How does a small protein hold on to a surface made mostly of threonines and charged side chains, with only a few greasy spots between them? Threonine offers a methyl group and a hydroxyl, so a partner can rest on it or hydrogen-bond to it. A buried charge needs an answering charge or a polar partner.

The target is an autotransporter from Bartonella bovis, and the sequence shown may be only one domain of it. The binder is a nanobody, a single antibody domain that makes contact mainly through three loops, CDR1, CDR2 and CDR3. Residues are numbered sequentially along each chain, not by an antibody scheme.

Target sequence: MIMESSKTLTMNMVTISGVEKGVEVKKGGTLTIKDGTITFKDGKDNYGVKVGSGVTDASLTNVTIEGTGSGKGVIKEGTGEMMMTKVDVLNVEKGVYATGGI

Starting binder: QVQLVESGGGLVQAGGSLRLSCAASGSISSFYAMGWYRQAPGKQREVVATSYSGDFTFYADSVKGRFTISRDNDKNTVDLQMNNLKPEDTADYYCRAGRRDRERGLLEYWGQGTQVTVSS

Folding the sequences together gives this model.
């Protein structure tokens, strides 16, 4: 499932399964995902969670992200802050992929 | 606690079939994934097939069209029907189940394994 939001997105106890792209927030102030499972299909351009450059704060807590051998678990773009607590990323090519630079 | 018990392994000639079964002990049934992995001698463990929530099923390319995974959520079982077996399918086969726990996060359960040997 891919979601686009220009505001705050909060997801609790979410189950997303069998998608190419799990959760995507392209812009907005805040993303929060808590107590969830995200499973996504095989594909090098697929991912579990993508946080766009317009998101200022992202928080993932107690989230399992499982691919099927390829793709990326979490993609972080831009300079916003991301906090991950008890996040497990499995069966992906890259667990966390950040493009905002160092 | 949850325990997984596999059965159905054995020796079979190439072209034959086997059905593996895996049962999870306990009264809880909210696994987001149940599936089968295998490990051949000298190789890394690899996924064979996984049944995810929402009727999402994954098969490794090497077994597509020959293997079929099926899951019974009421009985907490996952079966693997293996048809047209080849010598390269020889491996120890392991059942895996995963669930989410609010306090502990990801909990993975693995069976003890059942050996499948395919003779040429």
């Amino acid at each position: 499932m891919i979601m686009e939001s220009s505001k705050t997105l909060t997801m609790n106890m979410v189950t997303i399964s069998g998608v190419e792209k799990g959760v995507e927030v392209k812009k907005g102030g805040t993303l929060t995902i808590k107590d969830g499972t995200i499973t996504f299909k095989d594909g090098k351009d697929n991912y579990g969670v993508k946080v766009g450059s317009g998101v200022t704060d992202a928080s993932l807590t107690n989230v399992t992200i499982e691919g099927t051998g390829s793709g990326k678990g979490v993609i972080k773009e831009g300079t916003g802050e991301m906090m991950m607590t008890k996040v497990d990323v499995l069966n992906v090519e890259k667990g966390v992929y950040a493009t905002g630079g160092i | 606690q949850v325990q997984l018990v596999e059965s159905g392994g054995g020796l079979v000639q190439a072209g034959g079939s086997l059905r593996l079964s895996c049962a999870a002990s306990g009264s809880i049934s909210s696994f987001y994934a149940m599936g089968w992995y295998r490990q051949a001698p000298g190789k890394q463990r690899e996924v064979v097939a996984t049944s995810y929530s929402g009727d999402f099923t994954f098969y490794a390319d090497s077994v597509k069209g020959r293997f079929t995974i099926s899951r019974d959520n009421d009985k907490n079982t996952v079966d693997l029907q293996m048809n047209n077996l080849k010598p390269e399918d020889t491996a120890d086969y392991y059942c895996r189940a995963g669930r989410r726990d609010r306090e502990r996060g990801l909990l993975e359960y693995w069976g003890q394994g059942t050996q499948v040997t395919v003779s040429s």

The site on the target combines strand residues such as Thr37, Thr39, Thr64 and Glu66 with loop residues such as Gly18, Lys41, Asn62 and Thr68. In the starting model, the binder's Tyr32 and Tyr52 lie near the target's Glu66, its Phe56 covers the patch around Phe40, and its CDR3 runs along Asn62 towards Asp88 and Leu90. Everything here is computed, structures and outcomes alike: a structure prediction model's interface score, not a laboratory assay, decides how each substitution fares.

Each round makes one or more substitutions in the running best, which at first is the starting binder.

Round 1: F58T and R100N

The binder's Phe58, in CDR2, rests on the target's Thr68. Its Arg100, in CDR3, lies against Asp35 and Gly36. What happens when both large side chains become small and polar?

Result: The pair is strongly disfavored by the calculation, and the running best is unchanged. The model finds no reliable placement for the variant, so there are no new contacts to read. Lost bulk is a possible cause, but the two substitutions cannot be separated.

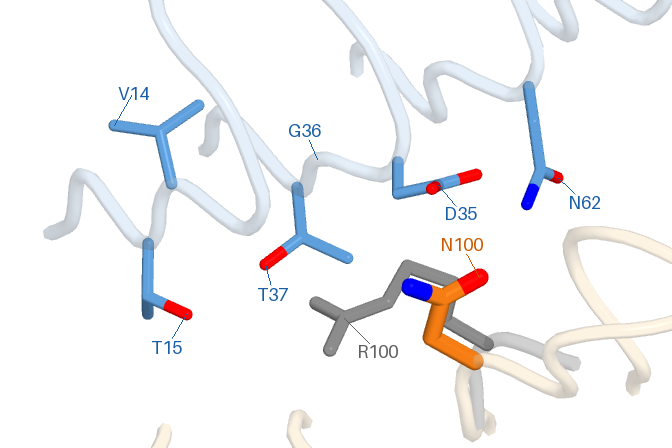
Close-up of R100N, laid onto the earlier design's pose, near the target's Asp35, Gly36 and Asn62, with the old side chain gray, the new one orange and the target blue. Here and below, any dashes link polar atoms that lie close in one sampled model; the text follows the consensus of the predictions, so the two can differ.

Round 2: F56M, R96L and E108D

Phe56, in CDR2, spreads over the target's Gly18, Thr39, Phe40, Lys41 and Thr68. Arg96, in CDR3, forms a salt bridge with Glu66, while Glu108 only grazes Leu90. Can a flexible methionine, an uncharged leucine and a shorter acid take their places?

Result: Together they are predicted to be highly damaging, and the running best stands. The predicted pose is too uncertain to show what replaces the old contacts. R96L removes the positive charge facing Glu66, which probably hurts, though the blame may be shared.

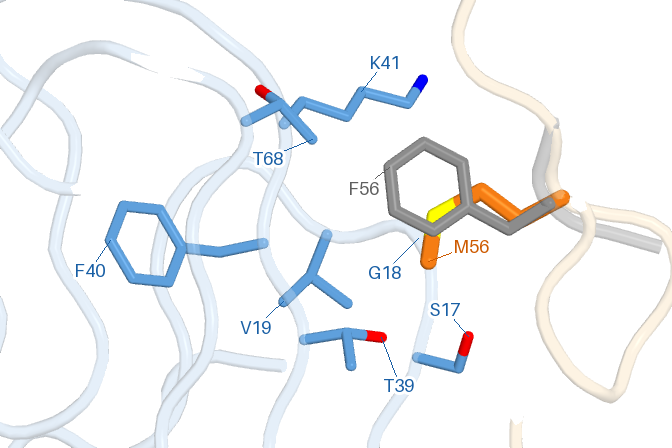
Close-up of F56M, laid onto the earlier design's pose, near the target's Gly18, Thr39, Phe40, Lys41 and Thr68.

Round 3: R102A

Arg102, in CDR3, hydrogen-bonds to the target's Asn62 through its backbone, not its side chain. Does cutting the side chain back to alanine matter?

Result: The substitution is predicted to be tolerated, ranking about level with the running best, which is kept. Ala102 makes the same backbone hydrogen bond, while Tyr32 loses its packing against Glu66. The likely reason for so little change is that the arginine side chain was adding little.

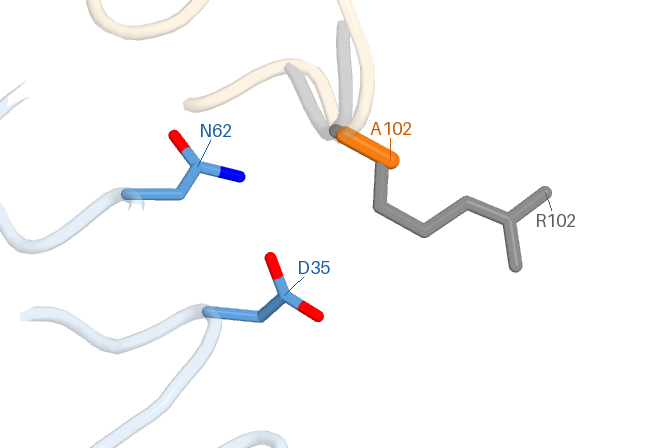
Close-up of R102A near the target's Asp35 and Asn62.

Round 4: S53T, G98A and R102L

Ser53, in CDR2, makes a backbone hydrogen bond to the target's Ser17. Gly98, in CDR3, has no steady contact with the target, and Arg102 still offers its backbone to Asn62. What do an extra methyl at 53, another at 98 and a greasy side chain at 102 bring?

Result: The trio ranks better and becomes the running best. Both backbone hydrogen bonds persist, Leu102 now also rests against the target's Asp35, and Phe58 reaches Asp42. The added leucine contact may help, but no single substitution can claim the gain.

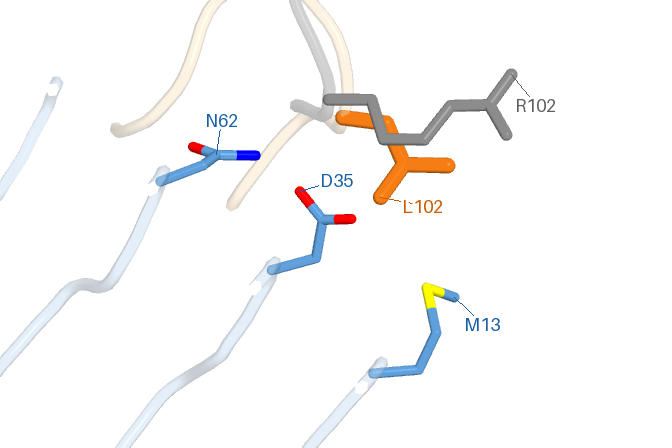
Close-up of R102L near the target's Met13, Asp35 and Asn62.

Round 5: A33R, R100H and D101Q

Ala33, in CDR1, has no steady contact with the target. In CDR3, Arg100 lies only loosely near Gly36, Thr37, Asn62 and Thr64, and Asp101 brushes Asn62. Is there room to put a large charged residue at 33 and reshape two neighbors in CDR3?

Result: The predicted effect is strongly negative, so the running best stays. No trustworthy arrangement emerges from the model. Arginine is far bulkier than alanine and may not fit at 33, but the CDR3 substitutions could be equally responsible.

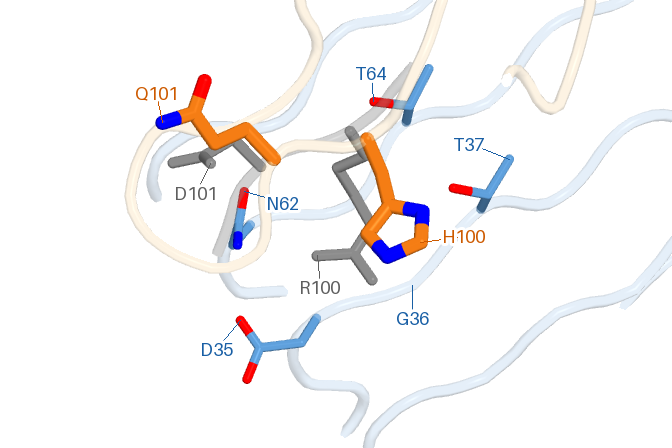
Close-up of R100H and D101Q, laid onto the earlier design's pose, near the target's Asp35, Gly36, Thr37, Asn62 and Thr64.

Round 6: T53S and L106A

Thr53 keeps the backbone hydrogen bond to the target's Ser17. Leu106, in CDR3, rests on Asp88 and Leu90. What follows when both side chains shrink?

Result: The pair is predicted to weaken binding, and the running best is retained. Ser53 keeps its hydrogen bond. Ala106 touches Thr64 and Asp88 and gains a backbone hydrogen bond to Asp88, while Tyr52's side chain bonds to the backbone of Gly67. Even so, contact with Leu90 is gone, and that loss of greasy surface is a plausible cause.

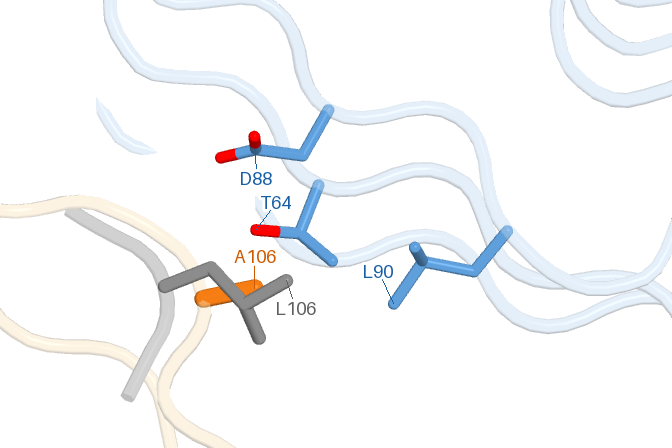
Close-up of L106A near the target's Thr64, Asp88 and Leu90.

Round 7: Y52L

Tyr52, in CDR2, lies against the target's Thr39 and Glu66 and also hydrogen-bonds to Glu66. Would leucine, greasy but without a ring or hydroxyl, do the same job?

Result: This single substitution is strongly disfavored by the calculation, and the running best does not move. The model no longer gives a dependable pose. Leucine cannot make the side-chain hydrogen bond to Glu66, which probably accounts for at least part of the loss.

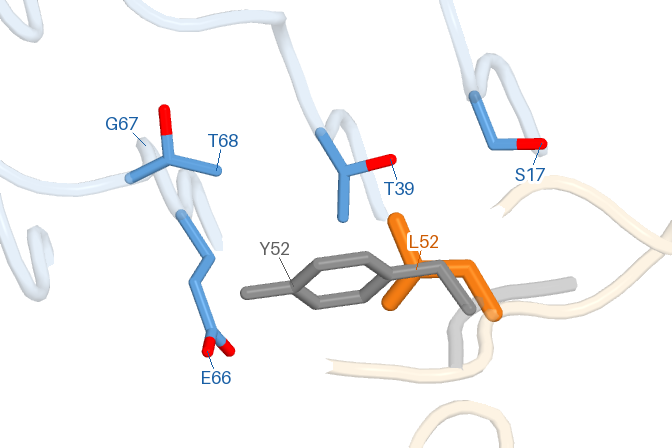
Close-up of Y52L near the target's Thr39, Glu66, Gly67 and Thr68.

Round 8: F56P

Phe56 still covers Gly18, Thr39, Phe40, Lys41 and Thr68 on the target. What if a compact, rigid proline sits there instead?

Result: On its own, F56P is predicted to be severely damaging, and the running best remains. Its interface cannot be read with confidence. Proline is much smaller than phenylalanine and also restricts the backbone, and either property could be at fault.

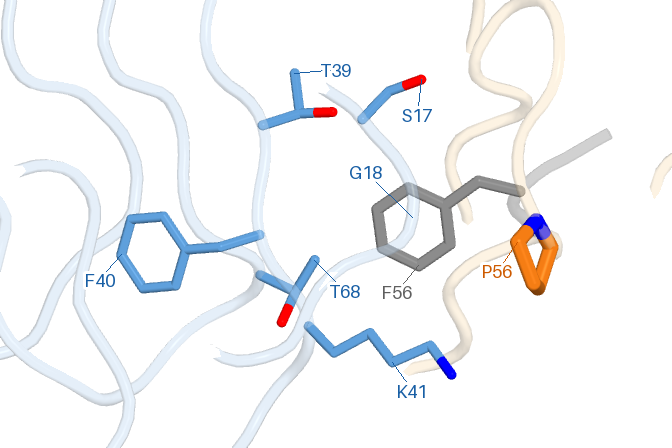
Close-up of F56P near the target's Gly18, Thr39, Phe40, Lys41 and Thr68.

Round 9: Y52K and L106R

Tyr52 contacts Thr39 and Glu66, and Leu106 covers Asp88 and Leu90. Since the target has an acid at each place, could two positively charged side chains pair with them?

Result: The pair ranks far worse, leaving the running best in place. The calculation yields no clear pose, so any new charge pairing stays unconfirmed. Perhaps opposite charge does not make up for the lost tyrosine ring and leucine surface, though the separate effects are unknown.

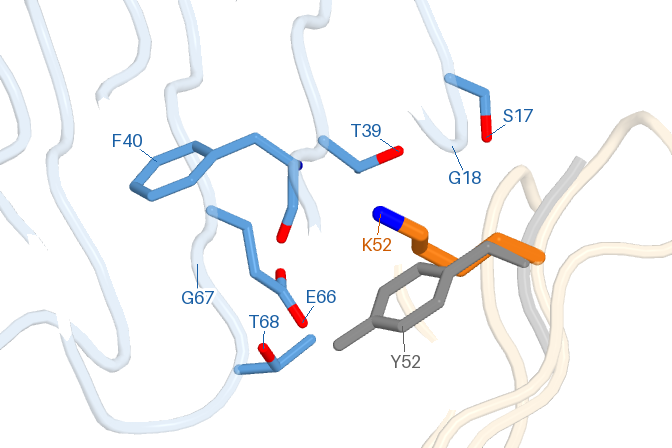
Close-up of Y52K, laid onto the earlier design's pose, near the target's Thr39, Phe40, Glu66 and Thr68.

Round 10: G105R and L106Y

Gly105, in CDR3, skims the target's Asn62, beside Leu106 on Asp88 and Leu90. Can this stretch carry a long charged residue and a larger aromatic one?

Result: The calculation strongly disfavors the combination, and the running best holds. Where the new side chains settle is unclear. Both are bulkier than what they replace, so crowding is a reasonable suspicion, but neither substitution is tested alone.

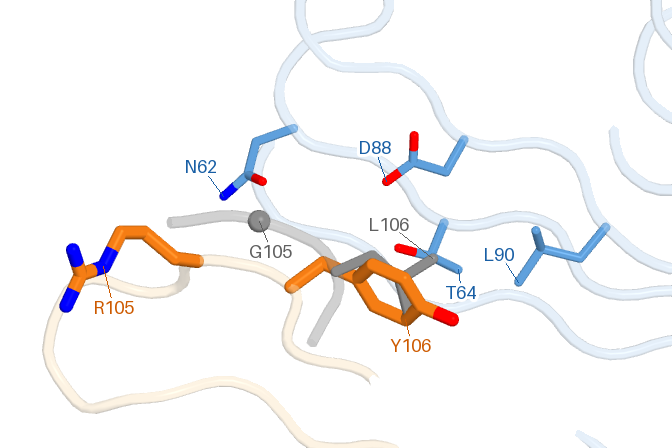
Close-up of G105R and L106Y near the target's Asn62, Thr64, Asp88 and Leu90.

Round 11: F58L and R100L

Phe58 contacts the target's Asp42 and Thr68, while Arg100 stays loosely placed near Gly36, Thr37, Asn62 and Thr64. What happens if both become leucine?

Result: The predicted effect is positive, and this pair enters the running best. Leu58 keeps Thr68 but leaves Asp42. Leu100 settles against Asp35, Gly36, Thr37 and Asn62. Elsewhere, Thr53 reaches Thr15 and Leu106 reaches Thr64. Firmer contact at 100 may contribute, although the pair arrives together.

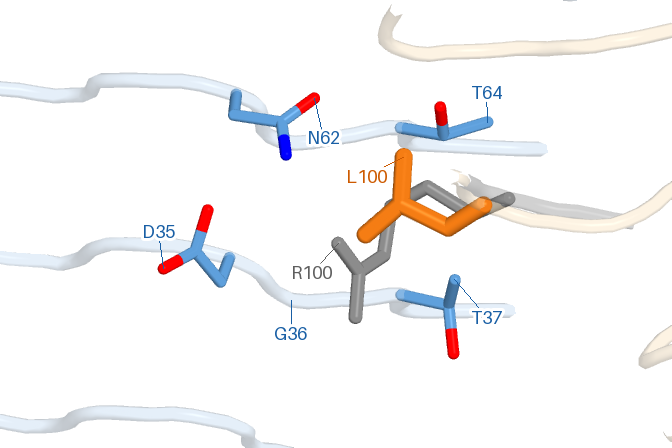
Close-up of R100L near the target's Asp35, Gly36, Thr37, Asn62 and Thr64.

Round 12: L100N

Leu100 now lies against the target's Asp35, Gly36, Thr37 and Asn62. Asparagine appeared here in Round 1, alongside F58T. How does it fare alone, in the present setting?

Result: L100N is predicted to be advantageous and is carried forward in the running best. The Asn100 side chain hydrogen-bonds to the backbone of Gly36 and Asn62, bonds further to Asn62 and Thr64, and still rests on Gly36. Leu102 gains Met13, while Leu106 loses Thr64. A small polar side chain probably suits these polar neighbors better than leucine.

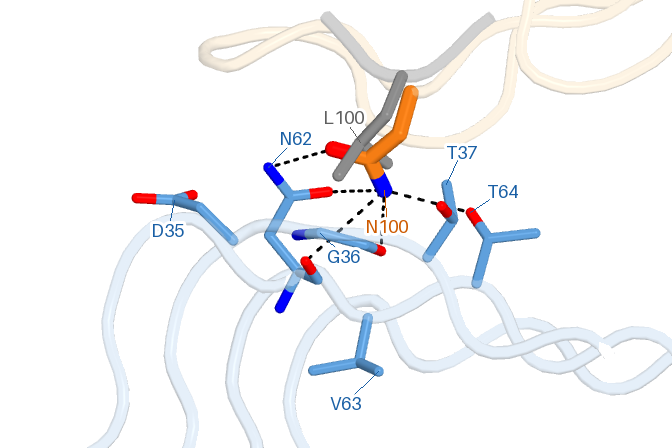
Close-up of L100N near the target's Gly36, Asn62, Val63 and Thr64.

Round 13: F56Y

Phe56 keeps its broad contact with Gly18, Thr39, Phe40, Lys41 and Thr68. Tyrosine retains the ring and adds one hydroxyl. Is that a harmless change?

Result: F56Y ranks worse, and the running best is kept. Tyr56 touches only Gly18 and Lys41, and Asn100 loses its packing on Gly36. The extra polar group may sit poorly in a place that phenylalanine fills.

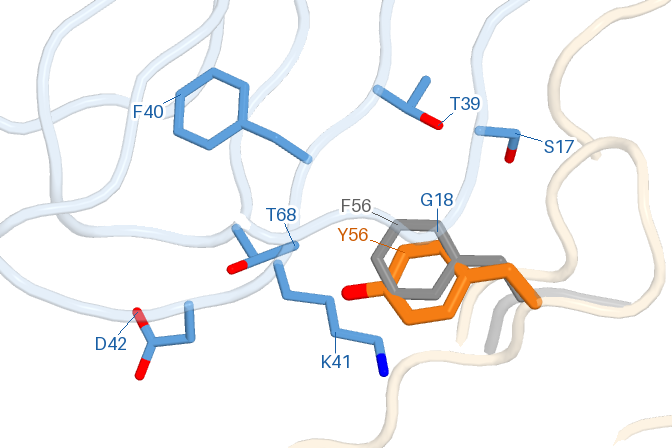
Close-up of F56Y near the target's Gly18, Thr39, Phe40, Lys41 and Thr68.

Round 14: L58Y, N100R and L102A

Leu58 rests on the target's Thr68, Asn100 hydrogen-bonds around Gly36, Asn62 and Thr64, and Leu102 lies against Met13 and Asp35 while its backbone bonds to Asn62. What does a swap to tyrosine, arginine and alanine do?

Result: The trio is predicted to weaken binding greatly, so the running best stays. Tyr58 adds a side-chain hydrogen bond to Thr68's backbone. Arg100 bonds to Asn62 and Thr64, touches Val63 and forms a salt bridge with Asp88. Ala102 keeps only its backbone bond. The lost leucine packing may matter, but these contacts do not explain so large a drop.

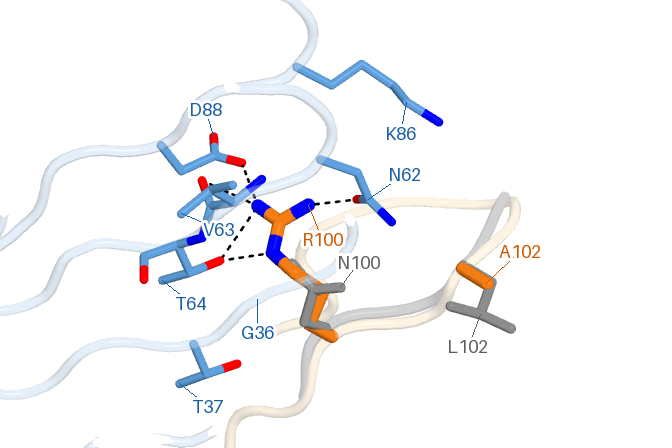
Close-up of N100R and L102A near the target's Gly36, Asn62, Val63, Thr64 and Asp88.

Round 15: F56L and R96K

Phe56 covers its patch around Phe40, and Arg96 holds its salt bridge with Glu66. Leucine stays greasy and lysine stays positive. Is keeping the general character enough?

Result: The calculation puts the pair far behind, and the running best is unaltered. The model cannot place this interface securely. Leucine lacks the aromatic ring, which may be costly, but the share due to lysine remains unknown.

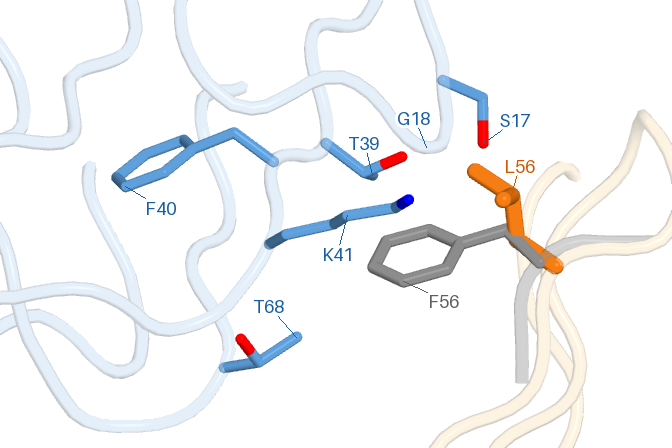
Close-up of F56L, laid onto the earlier design's pose, near the target's Gly18, Thr39, Phe40, Lys41 and Thr68.

Round 16: E103P

Glu103, in CDR3, makes a backbone hydrogen bond to the target's Lys86. If the side chain is not making that bond, can proline stand in?

Result: E103P is predicted to be very damaging and is not carried forward. The bond to Lys86 survives, but Asp101 and Leu102 both lose their backbone hydrogen bonds to Asn62, and Asn100 trades Gly36 for Thr64. Proline's rigidity may disturb the neighboring loop.

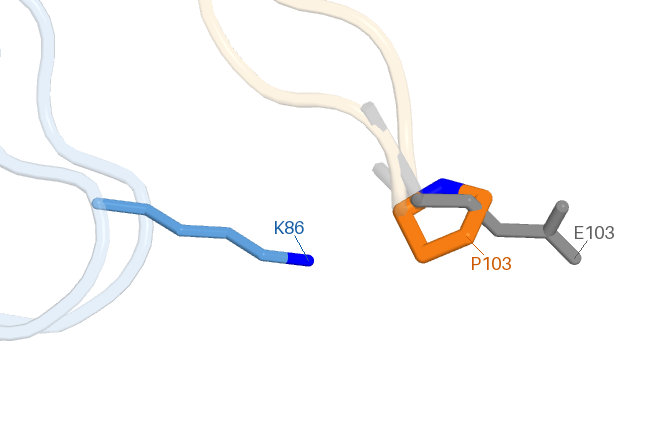
Close-up of E103P near the target's Lys86.

The overall best

The overall best is the design from Round 12. It differs from the start by S53T, F58L, G98A, R100N and R102L, and is predicted to bind far better, with a confidently modelled interface.

Final binder: QVQLVESGGGLVQAGGSLRLSCAASGSISSFYAMGWYRQAPGKQREVVATSYTGDFTLYADSVKGRFTISRDNDKNTVDLQMNNLKPEDTADYYCRAARNDLERGLLEYWGQGTQVTVSS

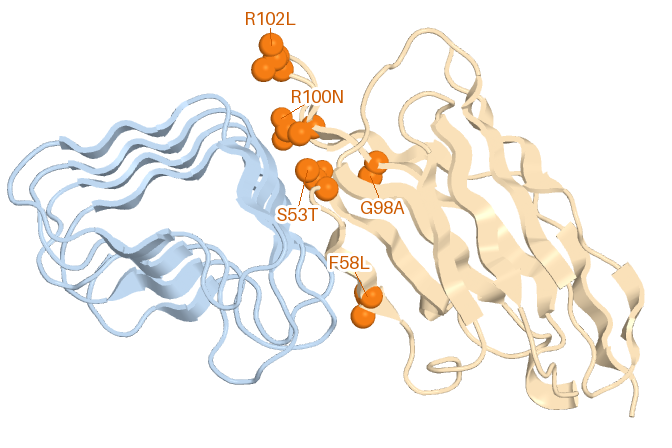
The whole final complex, with the target pale blue, the binder pale orange and the side chains that differ from the start shown as orange spheres.

What this target wants from a binder

The predictions favor aromatic residues in CDR2. Tyrosine at 52 both covers Thr39 and bonds to Glu66; leucine alone fails there, and lysine fails in company. Position 56 favors phenylalanine over the patch from Gly18 to Thr68. Proline and even tyrosine lose there when tested alone, while methionine and leucine lose in combinations. Tyr32 also serves Glu66, but is never varied.

In CDR3, keeping Arg96 opposite Glu66 looks prudent, though both of its replacements came with a change at 56. At 100, asparagine beats leucine in a direct comparison, matching the polar surroundings of Gly36, Asn62 and Thr64. Its failure beside F58T in the original setting warns that context may count. Leucine suits 102, where it reaches Met13 and Asp35, and 106, where it covers Asp88 and Leu90. Smaller, charged or aromatic replacements at 106 all lose, but always with a partner.

Leucine at 58, threonine at 53 and alanine at 98 belong to the best design, yet their separate value is untested. The clearest things to avoid are proline at 103, where the loop's backbone bonds to Asn62 are at stake, and any trade of the rings at 52 or 56 for mere greasiness. Large additions at 33 and 105 also look risky, with the same doubt about their partners.